Shaping a nanobody against a bacterial SET domain methyltransferase

A phenylalanine on a strand, with helices nearby, marks this site on a bacterial SET domain-containing protein-lysine N-methyltransferase. The starting nanobody reaches it with every one of its CDR loops.

Target sequence: MALIVKKSQLPNAGKGLYTSTPIKKGAQVIEYLGEIINWKEYEKRVLENKDGYLFFINNKICIDAFPTPQHKARYANDAAGLSRVKGLKNNCDYEIVGKKCFIVSRRDIEAGEEIFVNYTKEYWDCVRYNIKHGFNKK

Starting nanobody: QVQLQESGGGLVQAGGSLRLSCTTSGFTFGPTLVSWFRQAPGEEREFVGRIIPGYDDTRYADSVKGRFTISRDNAKNTFYLQMNSLKTEDTAVYYCAAAAGLNLRLYWGQGTQVTVSS

This is the structural model for those sequences.
């Protein structure tokens, strides 16, 4: 399964993740790889404003993809977030399996499509709240 | 819409106690993480403590361990920071922060002032 990082179809979203091959519904598209950190390190990175790619695993560890730009899963955007384009919809979800996080397709995805993953409504409510109150951290 | 509201700040004498509240609303499944931070004038913001509600798991900064306790009122989606044996160095603006879902980006409250007089 070949995945390509290039400019997203979403305005102001930077890079996006694309597939060069078809993907069947229910396939594990890619593992969300990054640095495995404990909660003390999470707190430090929050205070350094480096919390944009931090992912919950359990009460002992998180995944942080901020320091690992070579790993591609961090580039998957949410089509239902701040930047939206008519006709672009989320086609994947995150799934936690043990201590690993995967992007999993929710439908057949054609070659050339951008991978869009649901970050959840709660996540985007958080982002909008922080922008409204001046807590936006880039 | 998700909202965070801190309350309970004020003036207290050293050795005294104060309980801060963080009311959370608009979380479909409740927050994944609730954290308290504080910032004194001229200082960097620092971690105070956090709870991972799904695990009932708490963690505290060394400077407050044994004096501060985080708890939860399930009926009201309210999280508490109980601050005992307060010291003048605890004087700060205290912030509640919370994350929803798997992405750990924090919502931040507006903060509440705690002033500990000698």
């Amino acid at each position: 399964m070949a995945l390509i990082v290039k400019k997203s179809q979403l305005p102001n979203a930077g890079k996006g993740l694309y597939t060069s091959t078809p993907i069947k519904k229910g396939a594990q598209v890619i593992e969300y790889l990054g640095e495995i950190i404990n909660w003390k390190e999470y707190e430090k990175r929050v205070l350094e404003n480096k919390d944009g790619y931090l992912f919950f695993i359990n009460n002992k560890i998180c995944i942080d993809a901020f320091p690992t730009p070579q790993h591609k899963a961090r580039y998957a955007n949410d089509a239902a977030g701040l930047s939206r384009v008519k006709g672009l919809k989320n086609n994947c979800d995150y799934e936690i399996v043990g201590k690993k996080c995967f992007i999993v397709s929710r439908r057949d995805i054609e070659a050339g499509e951008e991978i869009f993953v649901n970050y959840t409504k709660e996540y985007w409510d958080c982002v909008r709240y922080n922008i409204k109150h001046g807590f936006n951290k880039k | 819409q998700v909202q965070l509201q801190e309350s309970g700040g004020g003036l207290v004498q050293a050795g005294g106690s104060l309980r801060l509240s963080c009311t959370t609303s608009g979380f479909t499944f409740g927050p994944t993480l609730v954290s308290w931070f504080r910032q004194a004038p001229g200082e960097e913001r620092e971690f105070v403590g956090r709870i991972i509600p799904g695990y009932d798991d708490t963690r505290y900064a060394d400077s407050v361990k044994g004096r501060f306790t985080i708890s939860r009122d399930n009926a009201k989606n309210t999280f508490y920071l109980q601050m005992n044996s307060l010291k003048t160095e605890d004087t700060a603006v205290y912030y509640c922060a919370a994350a929803a879902g798997l992405n750990l980006r924090l919502y931040w409250g507006q903060g509440t002032q705690v002033t500990v007089s000698s």

That residue is target Phe56, numbering sequentially along each chain rather than by an antibody scheme. All structures and binding effects here are computed estimates that await experimental confirmation. Each variant changes the binder and is compared with the parent, the best design so far, which is replaced only when a variant improves on it.

1. How does the variant with Phe29Lys, Tyr55His and Leu102Tyr fare against the parent? It is predicted to fare about equally. In CDR3, Tyr102 trades packing against target Phe56 for Tyr94 but keeps its backbone hydrogen bond to Phe56. In CDR2, His55 retains only target Asn59, while binder position 29 makes no lasting contact either way. These positions appear tolerant.

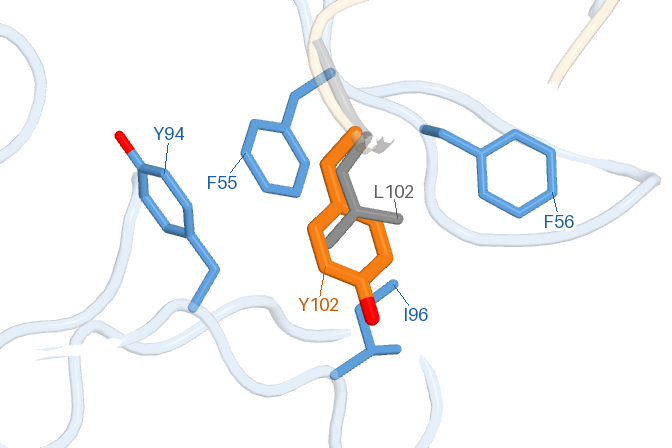
Leu102Tyr beside target Phe55, Phe56, Tyr94 and Ile96, with the old side chain gray, the new one orange and target residues blue. Dashes in these pictures mark polar contacts in a single prediction; only those that persist from model to model count as bonds in the text.

2. What happens to affinity when Tyr55Phe, Asn103Glu and Leu104Trp are introduced? Predicted affinity falls sharply, and no reliable binding arrangement emerges. The parent's Leu104, in CDR3, nestles among target Trp39, Tyr42, Leu54, Phe55, Phe56 and Cys62. Tryptophan may be too bulky for this pocket, though the other changes could contribute.

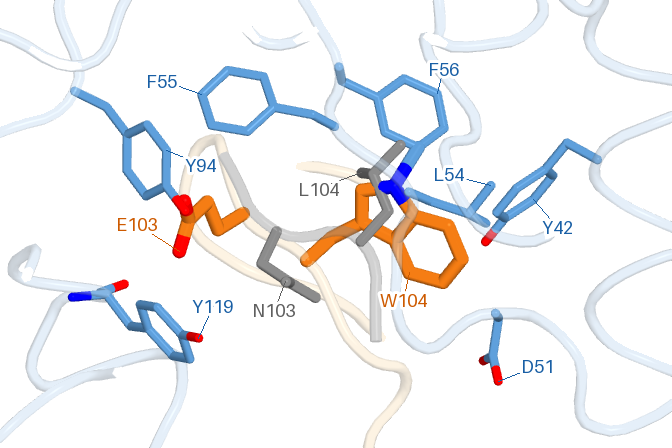
Leu104Trp and Asn103Glu near target Tyr42, Leu54, Phe55 and Phe56.

3. What do Ile52Arg and Arg105Gly do to affinity? They are predicted to reduce it. In CDR2, Arg52 keeps target Trp39 but loses Phe56 and Asn59. In CDR3, glycine gives up arginine's packing and hydrogen bond with target Tyr123. The binder shifts, and a new salt bridge from its Arg50 to target Glu43 apparently cannot compensate.

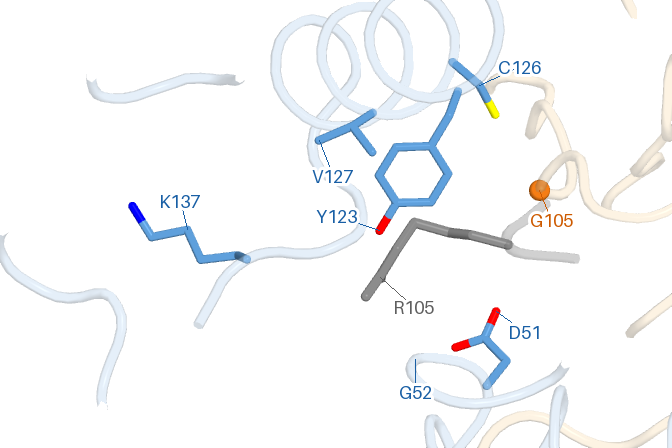
Arg105Gly near target Tyr123, Cys126 and Val127.

4. How does the variant with Ile52Met, Tyr55Asn and Leu104Met compare with the parent? Its modelled binding is about equal. Methionine, flexible and nonpolar, preserves most of Leu104's packing and its backbone hydrogen bonds. CDR2 loses contact with target Phe56 and Asn58 and loosens around Asn59, suggesting those contacts are dispensable.

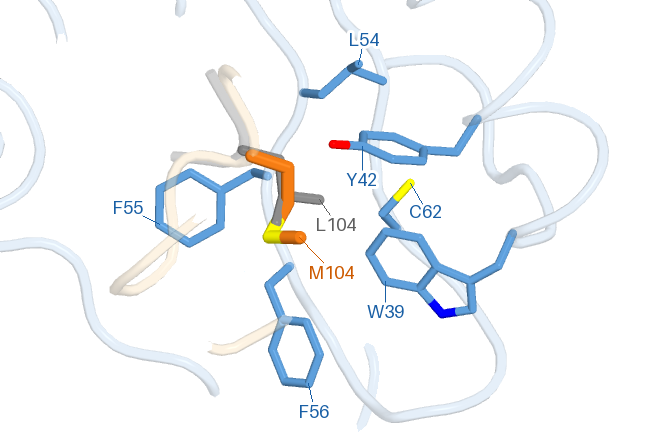
Leu104Met among target Trp39, Tyr42, Leu54 and Phe56.

5. What happens to affinity with Arg50Asp, Leu102Asp and Leu104Asp? Computed affinity drops steeply, and the binder cannot be placed with confidence. Its Arg50 only grazes the target in the parent, whereas both leucines lie against target Phe55 and Phe56. The cost of burying carboxylates on that nonpolar surface is a likely cause.

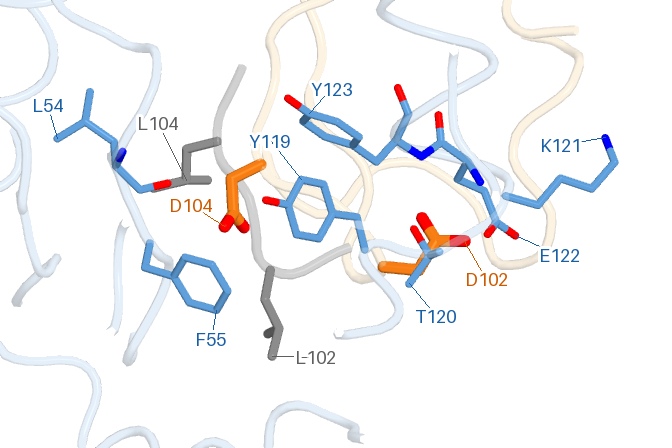
Leu104Asp and Leu102Asp, laid onto the parent's pose, near target Leu54, Phe55 and Tyr123.

6. What do Thr32Ser, Leu102Ser and Asn103Arg do to affinity? They raise predicted affinity, and this variant becomes the parent. Where Asn103 meets only target Tyr123, arginine also lies against Phe55 and Tyr119 and hydrogen bonds to Tyr94 and the Gly52 backbone. Its long stem and polar tip plausibly suit this aromatic pocket. Both serines shed packing, though Ser102 keeps the backbone bond to target Phe56.

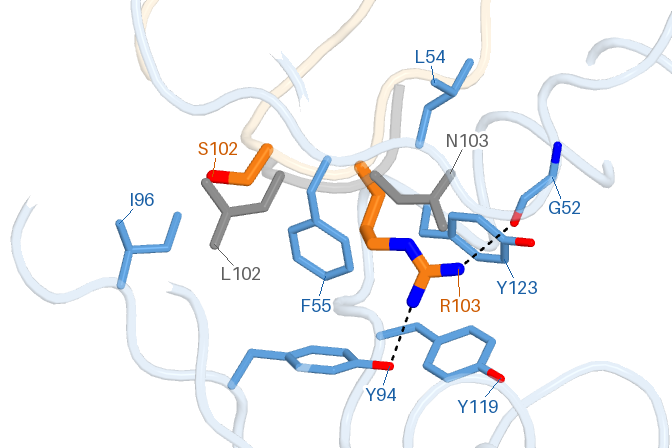
Asn103Arg and Leu102Ser with target Gly52, Phe55, Tyr94, Tyr119 and Tyr123.

7. How does the variant with Leu33Ile and Leu106Ile fare? It is predicted to fare better, and both changes carry forward. In CDR1, Ile33 keeps target Trp39 and Tyr42. In CDR3, Ile106 adds packing against target Tyr42 and Asp51 and a backbone hydrogen bond to Asp51. Its different branching may fit better, although binder Leu104 loses target Tyr42 and Phe55.

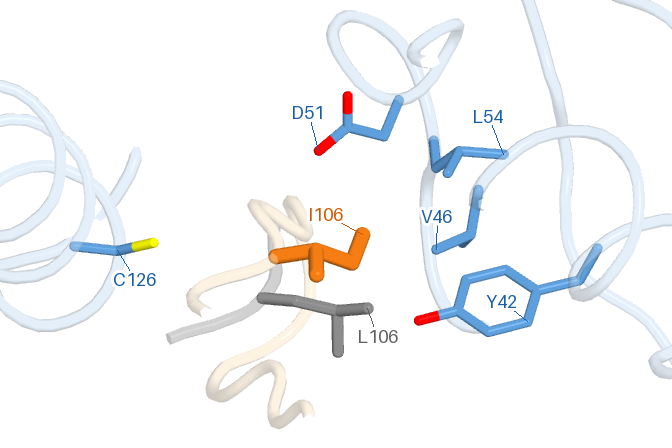
Leu106Ile beside target Tyr42, Val46 and Asp51.

8. What happens to affinity when Ile33Val, Ser35Val and Arg103Val are introduced? Modelled affinity falls sharply. Val103 touches only target Tyr123, losing the rest of the aromatic pocket and all of arginine's hydrogen bonds. That probably dominates, since binder Val33 keeps its partners and position 35 has little contact to lose.

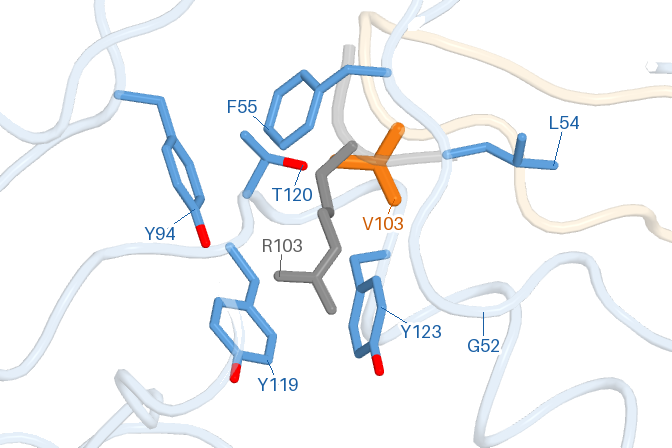
Arg103Val with target Gly52, Phe55, Tyr94, Tyr119 and Tyr123.

9. What do Gly26Leu and Leu104Thr do to affinity? They are expected to reduce it. Thr104 keeps the backbone bond to target Leu54 but no longer packs against Trp39, Leu54 or Phe56. Binder position 26 has no stable contact, so the likelier cause is that small, polar threonine underfills the pocket.

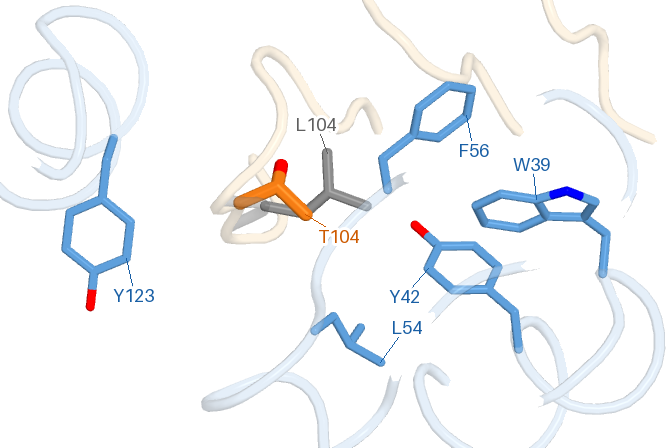
Leu104Thr among target Trp39, Leu54 and Phe56.

10. How does the variant with Arg59Trp and Leu104Met fare? It comes out about equal in the prediction. Methionine reproduces leucine's contacts with target Trp39, Leu54 and Phe56. In CDR2, Trp59 forfeits packing against target Lys40 and a salt bridge to Glu43, which suggests that this charge pair contributes little.

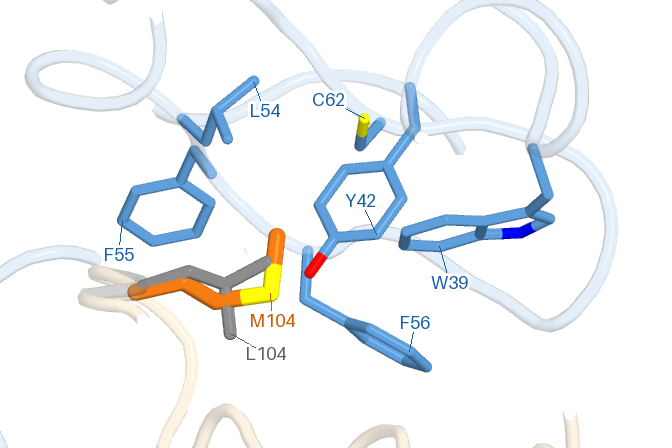
Leu104Met beside target Trp39, Leu54 and Phe56.

11. What happens to affinity with Gly26Lys and Arg103Tyr? Predicted affinity falls. Tyr103 packs widely in the aromatic pocket, even adding target Tyr53, but lacks arginine's hydrogen bonds to Gly52, Tyr94 and Tyr119. With binder Lys26 making no lasting contact, the inference is that packing alone cannot replace those bonds.

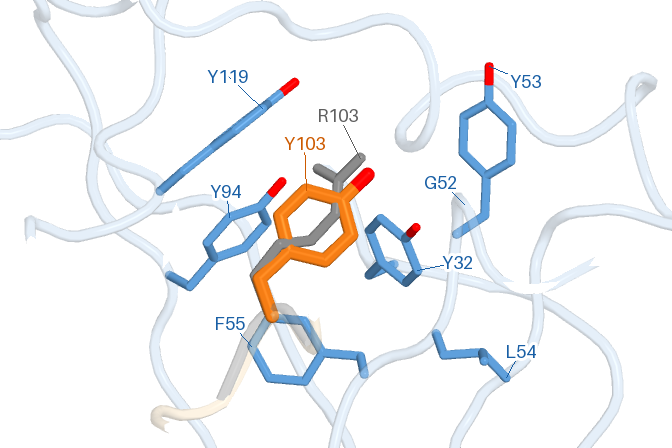
Arg103Tyr with target Gly52, Tyr53, Phe55, Tyr94 and Tyr119.

12. What do Ile33Val and Tyr55Phe do to affinity? They leave computed affinity about where it is. Binder Val33 still meets target Trp39 and Tyr42, and binder Phe55 still meets target Phe56, Asn58 and Asn59. Neither isoleucine's extra carbon nor tyrosine's hydroxyl seems necessary, making Ile33Val an unlikely culprit in variant 8.

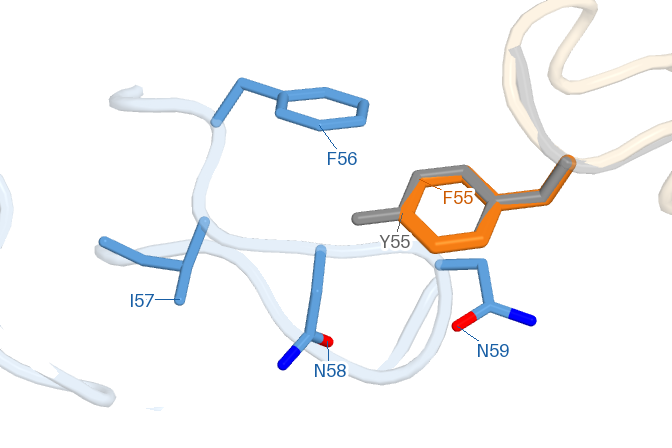
Tyr55Phe beside target Phe56, Asn58 and Asn59.

13. How does the variant with Phe27Tyr, Phe29Gly and Ala100Pro fare? It is predicted to fare better and becomes the parent. In CDR1, Tyr27 settles against target Glu122, which phenylalanine only brushes, while Gly29 has no stable partner. Pro100 keeps target Glu122 and adds Cys126, as does binder Val2 for Cys126. Closer packing on this helix, and perhaps a stiffer CDR3, may explain the gain.

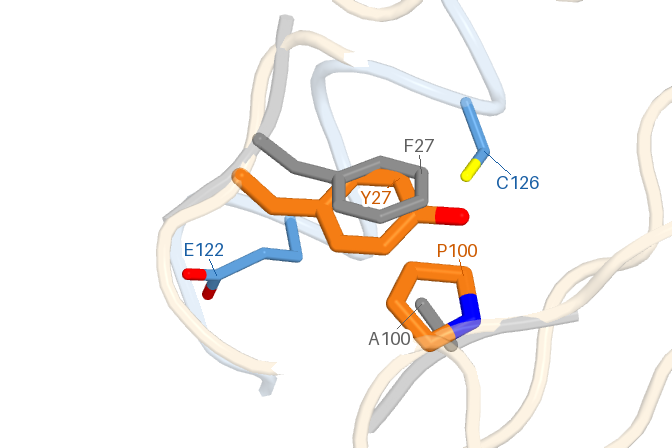
Ala100Pro and Phe27Tyr beside target Glu122 and Cys126.

14. What happens to affinity when Ser32Leu, Ile33Thr and Pro100Leu are introduced? Modelled affinity falls. Binder Leu100 and Val2 lose target Cys126, and binder Tyr27 loses target Glu122. In CDR1, Leu32 still touches target Phe56, while Thr33 exchanges packing against target Tyr42 for a hydrogen bond. Either the looser helix contact or the added polarity could be responsible.

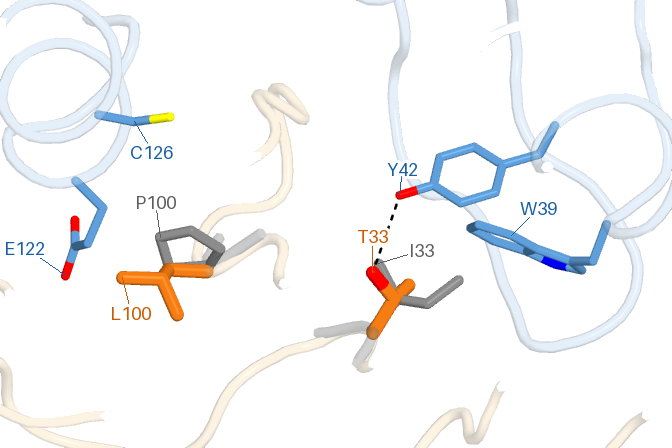
Ile33Thr and Pro100Leu with target Trp39, Tyr42, Glu122 and Cys126.

15. What do Ser32Val, Arg103Phe and Ile106Lys do to affinity? They reduce predicted affinity. Phe103 packs in the aromatic pocket but cannot make arginine's hydrogen bonds to target Gly52 and Tyr94. Binder Val32 keeps target Phe56, and binder Lys106 gains a salt bridge to target Glu43. The missing hydrogen bonds are a plausible cause, though not an isolated one.

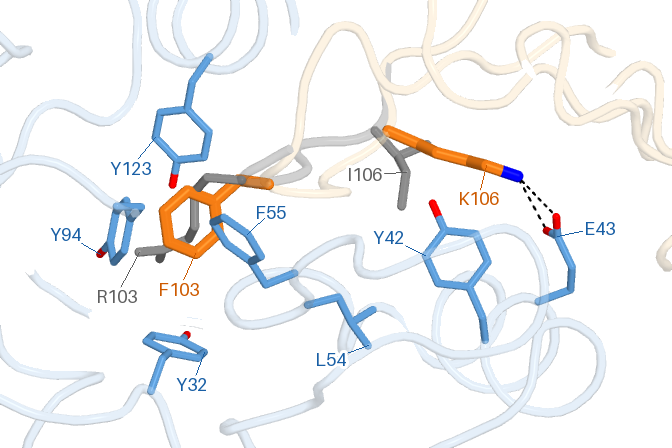
Arg103Phe and Ile106Lys with target Tyr42, Glu43, Phe55 and Tyr94.

16. How does the variant with Ile52Met, Tyr55Asn and Arg103Leu fare? Its computed binding is worse. Leu103 retains the aromatic neighbours but loses the hydrogen bonds, and CDR2 loosens around target Asn59. The same CDR2 changes are tolerated in variant 4, on an earlier parent, which points toward the loss of arginine.

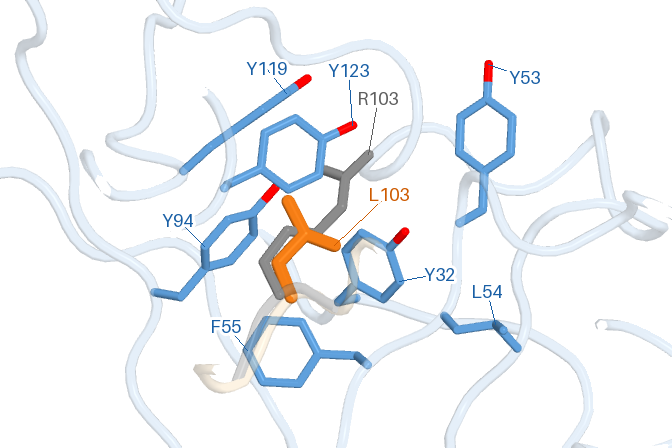
Arg103Leu among target Phe55, Tyr94, Tyr119 and Tyr123.

17. What happens to affinity with Ser35Lys, Arg50Tyr and Arg103Val? Predicted affinity falls steeply. Binder Lys35 and Tyr50 gain packing against target Tyr42 and Trp39 respectively, but Val103 loses target Gly52, Tyr94 and Tyr119. As in variant 8, valine seems too short and nonpolar for the pocket, although both variants also alter binder Ser35.

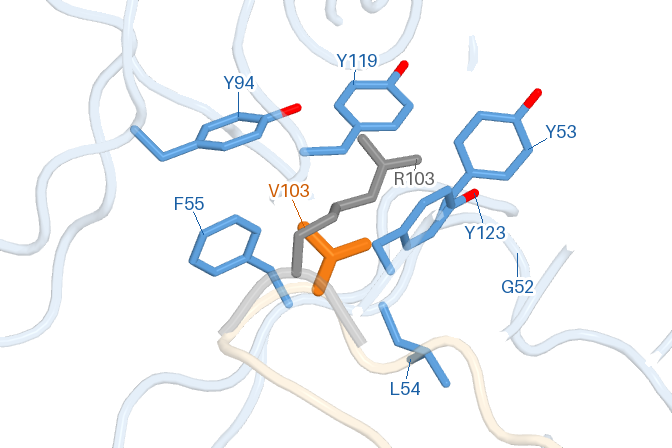
Arg103Val near target Gly52, Phe55, Tyr94, Tyr119 and Tyr123.

The best design is variant 13, which has a confidently modelled interface and is predicted to bind far better than the starting nanobody. It carries Phe27Tyr, Phe29Gly, Thr32Ser, Leu33Ile, Ala100Pro, Leu102Ser, Asn103Arg and Leu106Ile.

Final sequence: QVQLQESGGGLVQAGGSLRLSCTTSGYTGGPSIVSWFRQAPGEEREFVGRIIPGYDDTRYADSVKGRFTISRDNAKNTFYLQMNSLKTEDTAVYYCAAAPGSRLRIYWGQGTQVTVSS

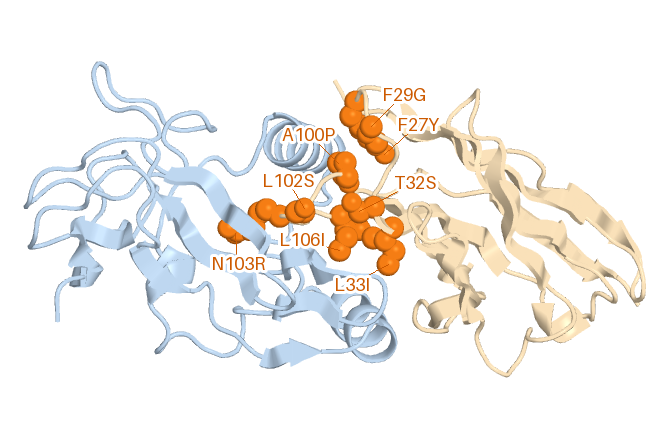
The whole final complex, with the target pale blue, the binder pale orange and side chains that differ from the start as orange spheres.

The predictions favor a binder anchored by CDR3. At position 103 they favor arginine, which both packs among target Phe55, Tyr94, Tyr119 and Tyr123 and hydrogen bonds to Tyr94 and the Gly52 backbone. At position 104 they favor leucine or methionine against target Trp39, Leu54 and Phe56. The backbones of binder residues 102 and 104 pair with the target strand, and side chains from serine to tyrosine appear acceptable at 102.

Around this core, the favored combinations put binder Ile33 against target Trp39 and Tyr42, binder Ile106 against target Val46 and Asp51, and binder Tyr27 and Pro100 against the helix bearing target Glu122. Binder positions 29, 55 and 59 look permissive. With the caveat that every change comes in company, the predictions argue against replacing Arg103, even with a ring that packs well, against polar, charged or oversized residues at 104, and against combinations that strip away the helix contacts of Pro100 or Arg105.